Mutations in a minibinder against a bacterial methyltransferase family protein

The target was a bacterial methyltransferase family protein: MSFDEEYLQNKTRWTRPDERVVEWLEAVPAGRALDLGAGEGGNSFWLAQQGWNVTSVDFAPAAVQFIEEHSREKGYSIEAEVADALKYTGEGKFDLVLLSFVHFSKEERETLFSRLEKQLAEGGLLVYLGLVKTEDELPPGGLLEEFPSSEKVAEEMKTPPSLVVLNLGDQVRELPIGVAEGTYEAKTASVKARKGRG

The starting minibinder was: SDREKMKEYIKKIAKENRQPPAVYEVLFDIAMIAHENPDLSKEEVIEKAEELAEKLPFFKKVYEAIIEMLKEKIKNE

Co-folded model of the target and the binder:
Amino acid sequence: MSFDEEYLQNKTRWTRPDERVVEWLEAVPAGRALDLGAGEGGNSFWLAQQGWNVTSVDFAPAAVQFIEEHSREKGYSIEAEVADALKYTGEGKFDLVLLSFVHFSKEERETLFSRLEKQLAEGGLLVYLGLVKTEDELPPGGLLEEFPSSEKVAEEMKTPPSLVVLNLGDQVRELPIGVAEGTYEAKTASVKARKGRG
Amino acid sequence: SDREKMKEYIKKIAKENRQPPAVYEVLFDIAMIAHENPDLSKEEVIEKAEELAEKLPFFKKVYEAIIEMLKEKIKNE
Repeated sequence: MSFDEEYLQNKTRWTRPDERVVEWLEAVPAGRALDLGAGEGGNSFWLAQQGWNVTSVDFAPAAVQFIEEHSREKGYSIEAEVADALKYTGEGKFDLVLLSFVHFSKEERETLFSRLEKQLAEGGLLVYLGLVKTEDELPPGGLLEEFPSSEKVAEEMKTPPSLVVLNLGDQVRELPIGVAEGTYEAKTASVKARKGRG
Repeated sequence: SDREKMKEYIKKIAKENRQPPAVYEVLFDIAMIAHENPDLSKEEVIEKAEELAEKLPFFKKVYEAIIEMLKEKIKNE
């Protein structure tokens, strides 16, 4: 038990923004942002530097504490909260909602996208980033539904809500391993959608 | 179900240890190999995980890192 936890500890801290977040959002006028699954704050910190008022949500208390401490030190406009992204019910409307490497089943995503559409202001953006897996890359019973392609995510965003997909794509990128030093090649999905008429 | 309980447990442990989503997924894959093959030894489960990893175009280094971690754990039992 304690031995397993020692082996699982991530020995690095990843605080840089995602390249796709920067690419897709650097020219977007700042407003209120919701970073669901903020992790250790890389995207939240970058958004604050761009002038966004950020609400950062993560399941892990340690991640939220780090975001709060770093934000205080730097003077960033970030409010951090420990919560399950699926249950977050924060007040107000957001100009940006970011889902960055937070993985859910298909049913969970459909429910979440419907809720998030209601939390977006008119003209607000929903951005999804995630890992991609195909059935032949998984053992029997593997987590296929949690790792959809960008096309699958985009389809899910169109069905019940008023979201209009602006960009999507799958890319190969290098990401940190976590349990060990170094990086691995990941296949990733990216989708950007806007609330309102396209 | 046992699968859903395993999923939630592994997701929680990975998050609490600040592990990226790929680690959560790979730990779950190995747990599913064991779950679906209850008569296999720990070493045999690892061999199956190695066979899967050999075929992968992506994520291979995450599998390799976790497999080496598990081998070290077994060695120290």

All structures and binding effects described here were computed, and none was measured.

The first mutant, K15E+Y24E+M69L, scored far below the starting design and could not be placed reliably on the target. In the starting binder, K15 had rested against target F59, and M69 against target Y7 and L8. Binder Y24 had lain on target L143 and F147 while hydrogen bonding to E146. A glutamate there would put a charge against nonpolar side chains and beside another acid, a plausible cause, though the mutations were not separated.

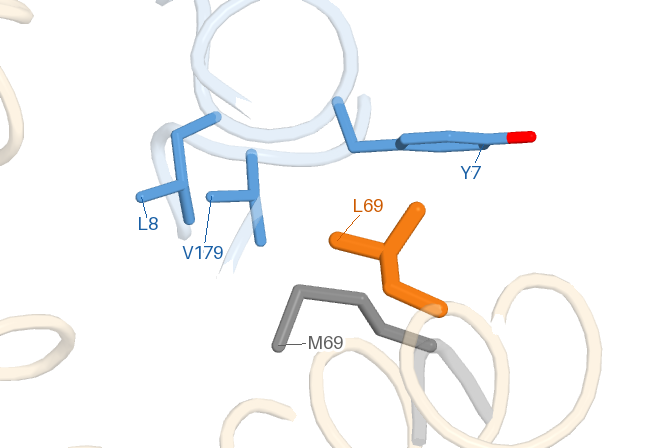
Binder M69L near target Y7, L8 and V179, with the old side chain in gray, the new one in orange and target residues in blue. Dashes in these pictures mark polar contacts in a single prediction; the text counts only contacts that most of the models share.

The starting design remained the current lead, and D29M+L52H+E72D was predicted to bind more weakly. The binder adopted a different pose, in which M29 lacked the contact that D29 had made with target P139, and H52 had no stable partner. Position 72 exchanged a glancing contact with target Y7 for equally light ones with M1, S2 and F3, apparently poor compensation.

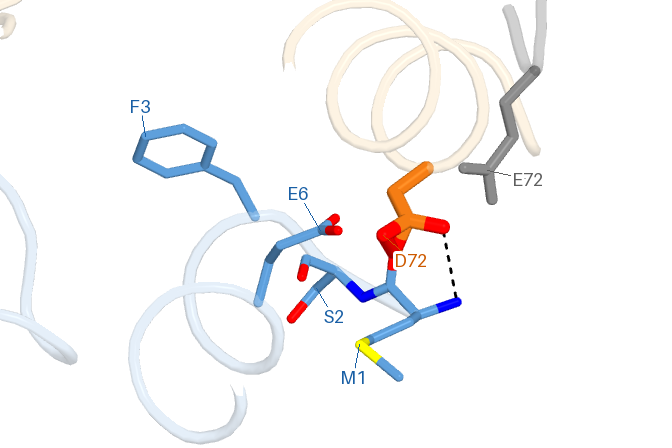
Binder E72D near target M1, S2, F3 and E6, with the old binder superimposed on the new pose.

With F28Q+L56K, predicted affinity was much lower, and no dependable binding mode emerged. F28, in the binder's second helix, had covered target G142 and L143, while loop residue L56 had leaned on target E137. Glutamine probably made a poor substitute for a flat nonpolar ring on that patch, although the lysine may also have contributed.

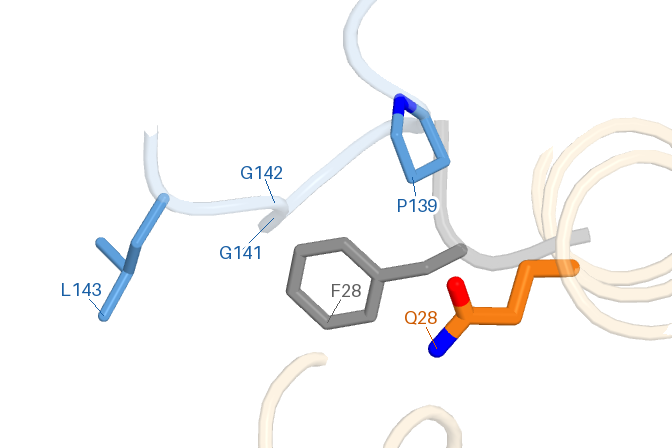
Binder F28Q with target P139, G141, G142 and L143.

A22L+E72R had a strongly negative predicted effect. Binder A22, near the start of the second helix, had sat against target Y184, whereas E72 had only grazed target Y7. Leucine may have been too large for the space beside Y184, but the mutant's placement was too uncertain to show a clash.

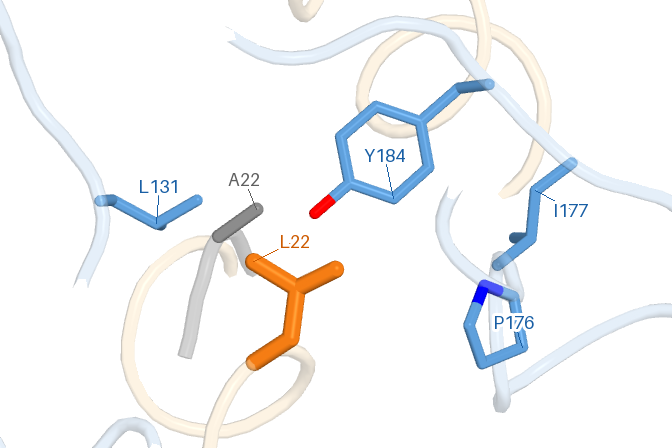
Binder A22L among target L131, P176, I177 and Y184.

With F28L+I33F+L52N, the modelled interface deteriorated sharply, leaving no well-defined complex. Binder F28 and I33 had met the target loop at G142, L143 and P139, with L52 at the fringe, near target E137 and P139. Positions 28 and 33 both stayed hydrophobic, so perhaps shape mattered along this loop. Alternatively, asparagine, a poor helix former, may have unsettled the binder's third helix.

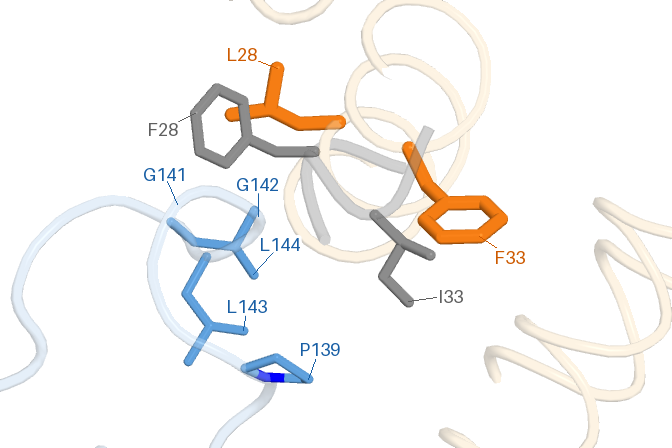
Binder F28L and I33F beside target P139, G141, G142, L143 and L144.

M32V+L52K scored below the current lead. In the binder's second helix, M32 had reached target G141. The shorter, branched valine met target P139 instead, in a different overall pose, and K52 did not keep the leucine's faint contacts. The loss of methionine's reach was one possible explanation.

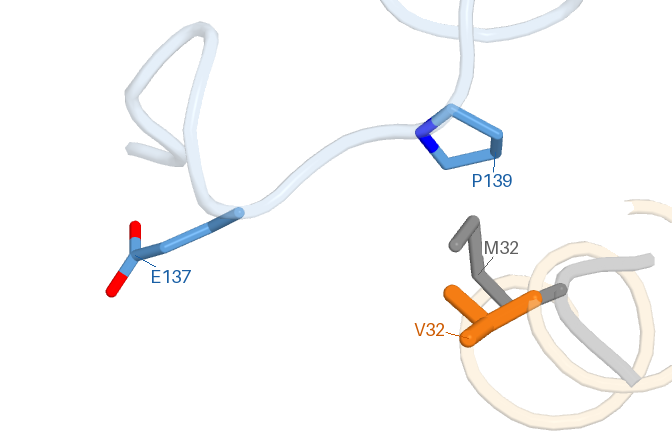
Binder M32V near target E137 and P139, with the old binder overlaid on the new pose.

L27A+E36A+E72R was predicted to bind far more weakly, and its position on the target was unresolved. The original binder residues had merely brushed target L8, P140 and Y7, respectively, so their contacts did not explain so large a loss. Trimming L27 might have loosened the packing between the binder's own helices.

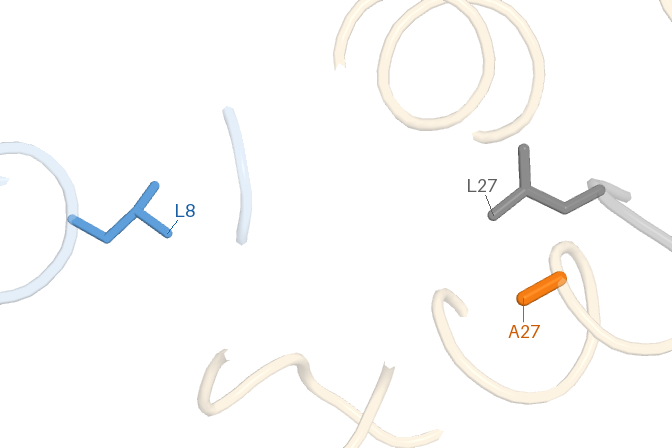
Binder L27A next to target L8.

R3Q+L56N+F58K left predicted affinity about the same. Binder R3 had hydrogen bonded to the backbone of target G141 and G142, and L56 had touched target E137, but neither replacement held a lasting contact. In a different pose, position 58 left target V172, E185 and K187 to lie against I177 and hydrogen bond to the T183 backbone. These gains may have offset the losses, and the mutations were not kept.

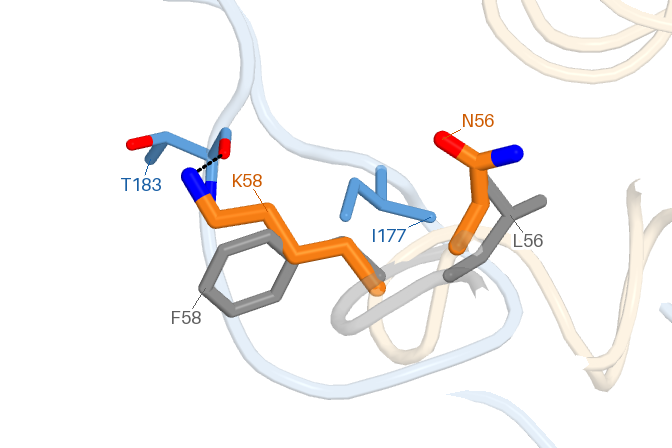
Binder F58K and L56N with target I177 and T183, the old binder superimposed on the new pose.

For V62F+K73E, the predicted effect was strongly negative, with no trustworthy pose. Both sites lay in the binder's fourth helix, where V62 had abutted target Y184 and K73 had skimmed target F3 and D4. Phenylalanine could have crowded Y184, and glutamate could have been repelled by D4, so either mutation might have been responsible.

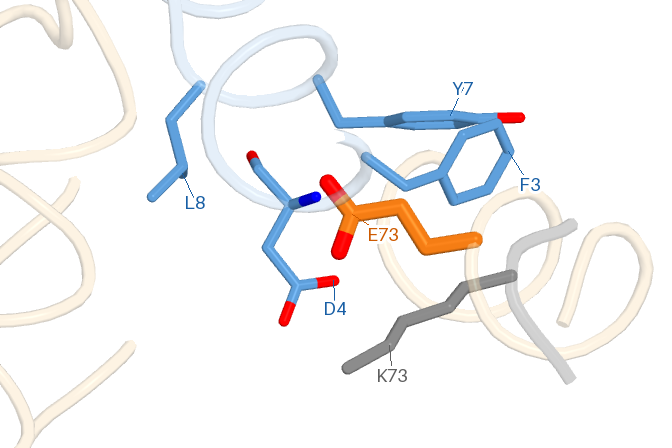
Binder K73E near target F3, D4, Y7 and L8, with the mutant overlaid on the earlier design's pose.

K7E+L52V+P57G scored far below the current lead and found no clear seat on the target. In the binder's first helix, K7 had lain along target L143 and formed a salt bridge with E146, so reversing its charge probably turned attraction into repulsion. Binder P57 had touched target E137, and glycine may also have loosened the start of the fourth helix.

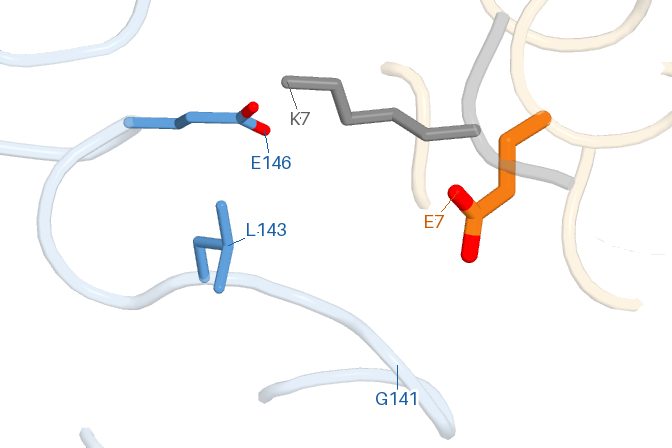
Binder K7E with target G141, L143 and E146.

N17H+V23L scored about level with the current lead and was not carried forward. Binder H17 lost the asparagine's contact with target L8, while L23 stayed on target V179, suggesting room there for a larger aliphatic group. As the pose shifted, binder E25 gained a hydrogen bond to target H103. Binder R18 gave up some contact with target N10 but also moved clear of the like-charged R13, which looked like an even trade.

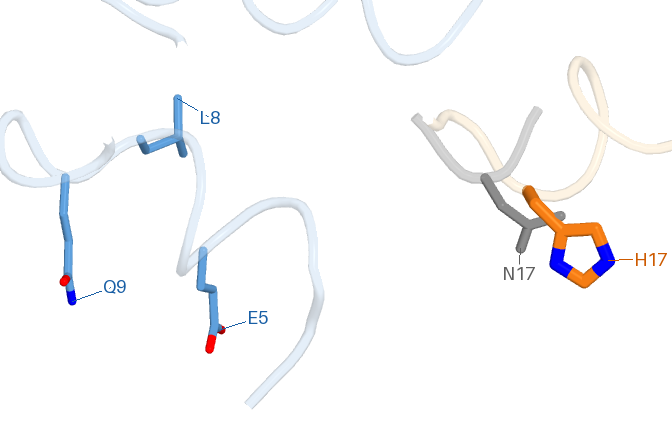
Binder N17H alongside target E5, L8 and Q9.

K15R+E16S+M69L was predicted to bind more tightly and became the current lead. In the binder's loop, R15 still lay against target F59, where a flat guanidinium group could suit the ring, and S16, like the glutamate before it, had no regular partner. Position 69 moved from target Y7 and L8 to F3 and V179, another nonpolar surface well matched to leucine. The gain came despite a lost hydrogen bond between binder Y24 and target E146. No single mutation could be credited, and M69L had also been part of the unfavorable first mutant.

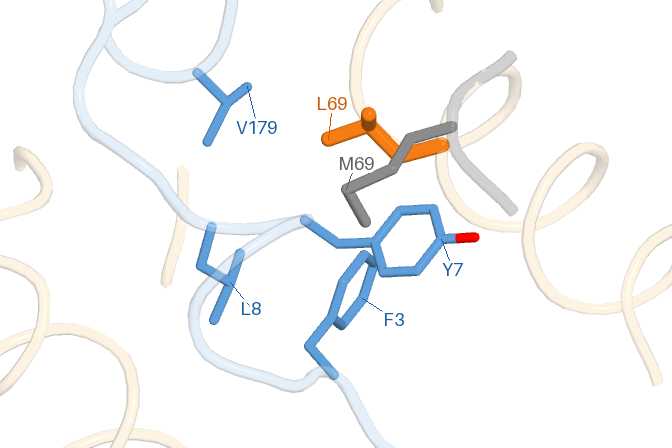
Binder M69L among target F3, Y7, L8 and V179.

Made on this new lead, L27K+F59S+K61A scored far below it. Binder F59, in the fourth helix, had nestled among target L131, V132, K133, Y184 and A186, with a main-chain hydrogen bond to E185. Serine offered only a hydrogen bond to K133. Binder A61 kept little of the lysine's contact with target Y184, and K27 stayed on target L8 but left F3. The shifted pose brought new salt bridges elsewhere, which apparently could not compensate. Removing the ring at position 59 seemed the likeliest cause, though it was not tested alone.

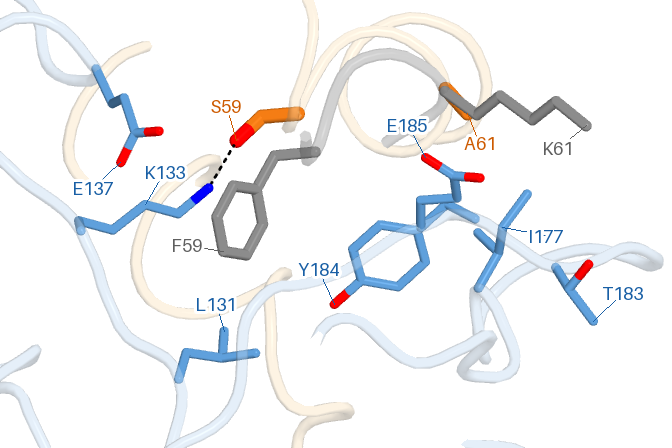
Binder F59S and K61A with target L131, K133, E137, I177, T183, Y184 and E185.

Q19L+F58Q had lower predicted affinity than the current lead. Binder loop residue Q19 had hydrogen bonded to the backbone of target L8 and touched N10 and V179. Leucine, whose side chain cannot make that bond, settled against target L8 and Q9 as the pose shifted. Binder Q58 left target V172, met E137 and A186, and gained a hydrogen bond to the K187 backbone. The lost polar anchor at position 19 may have outweighed that gain.

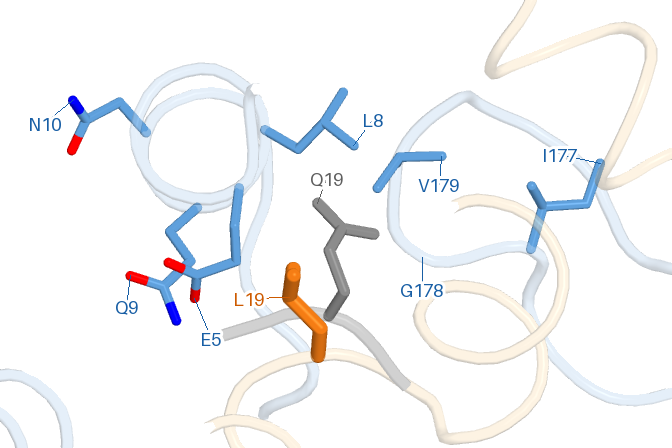
Binder Q19L near target E5, L8, Q9, N10, I177, G178 and V179.

For D29N+L69F, the predicted effect was negative. Binder N29 retained the contact with target P139, but position 69 moved from target F3 and V179 to Y7 and N10. The binder shifted, and its K7 lost the salt bridge with target E146. The larger ring may have fitted the leucine's site poorly, although the loss of charge at position 29 could not be excluded.

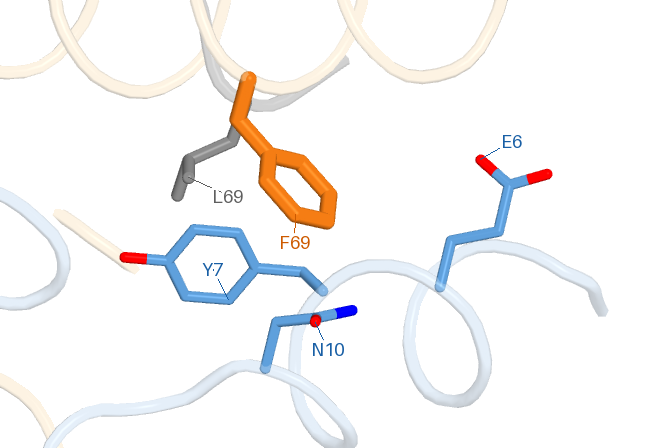
Binder L69F beside target E6, Y7 and N10, with the old binder overlaid on the new pose.

With L56D+F58Q, the modelled interface improved, and this mutant became the current lead. Where binder L56 had leaned on target E137, aspartate formed a salt bridge with target K133. Binder Q58 replaced the ring's contacts with target V172 and K187 by hydrogen bonds to the backbone of V132 and K187, and rested on A186. Polar groups seemed well suited to this charged patch and its accessible main chain. The pose shifted too, and binder K7 changed its salt-bridge partner from target E146 to E145. Since F58Q had also appeared in a weaker-scoring mutant with Q19L, any benefit from it probably depended on its company.

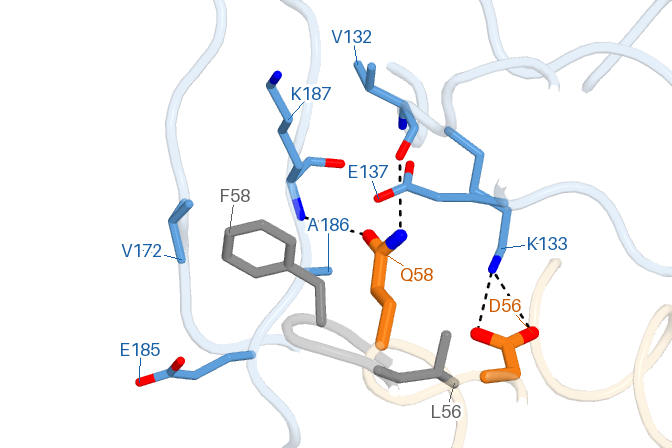
Binder F58Q and L56D with target V132, K133, E137, V172, E185, A186 and K187.

P21A+Q58R was predicted to bind far more weakly than that lead. At the start of the binder's second helix, P21 had fitted against target F101, H103 and L131, whereas alanine only grazed the last two. Binder R58 made a salt bridge with target E137 and touched K187, but lost both of the glutamine's hydrogen bonds to the backbone. Either the thinner packing or the missing bonds could have caused the drop.

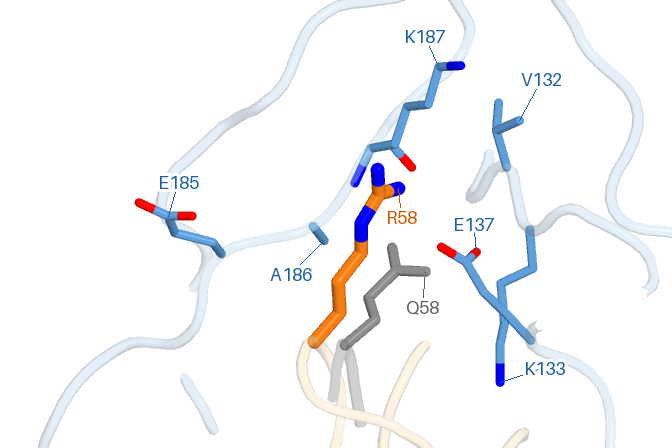
Binder Q58R near target V132, K133, E137, E185, A186 and K187.

The best design overall carried K15R+E16S+L56D+F58Q+M69L, scored far above the start and had a confidently predicted interface. Its sequence was: SDREKMKEYIKKIARSNRQPPAVYEVLFDIAMIAHENPDLSKEEVIEKAEELAEKDPQFKKVYEAIIELLKEKIKNE

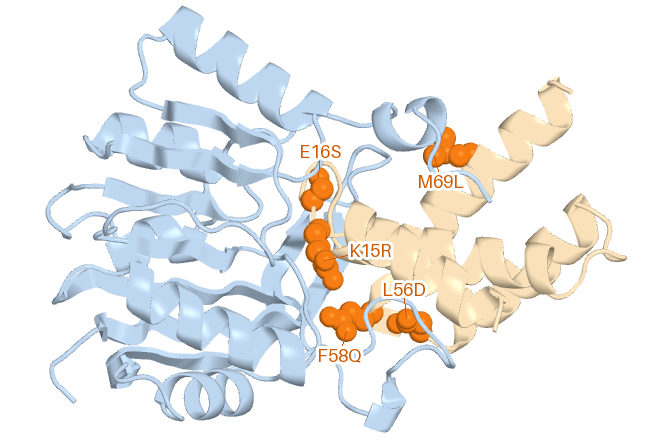
The whole final complex, with the target in pale blue, the binder in pale orange and the side chains that differ from the start as orange spheres.

Taken together, the predictions favored a nonpolar center bordered by well-placed polar groups. That center called for aromatic rings at binder position 59, against target L131, K133, F147 and Y184, and at 28, over target G142 and L143. It also included proline at 21 against target F101, H103 and L131, tyrosine at 24 on target F3, and leucines at 27 and 69 along target F3, Y7, L8 and V179.

Around it, the predictions favored an acid at binder position 56 for target K133, glutamines at 19 and 58 to bond with the target backbone, and a positive charge at 7 for target E145 or E146. In the final model, binder R15 also paired with target D84 and E108, and binder S16 hydrogen bonded to target D58. The changes to avoid, with the caution that each was tried only in combination, were acids at binder positions 7, 24 and 73, extra bulk at 22, 62 and 69, arginine at 72, and smaller or more polar replacements at 21, 27, 28 and 59.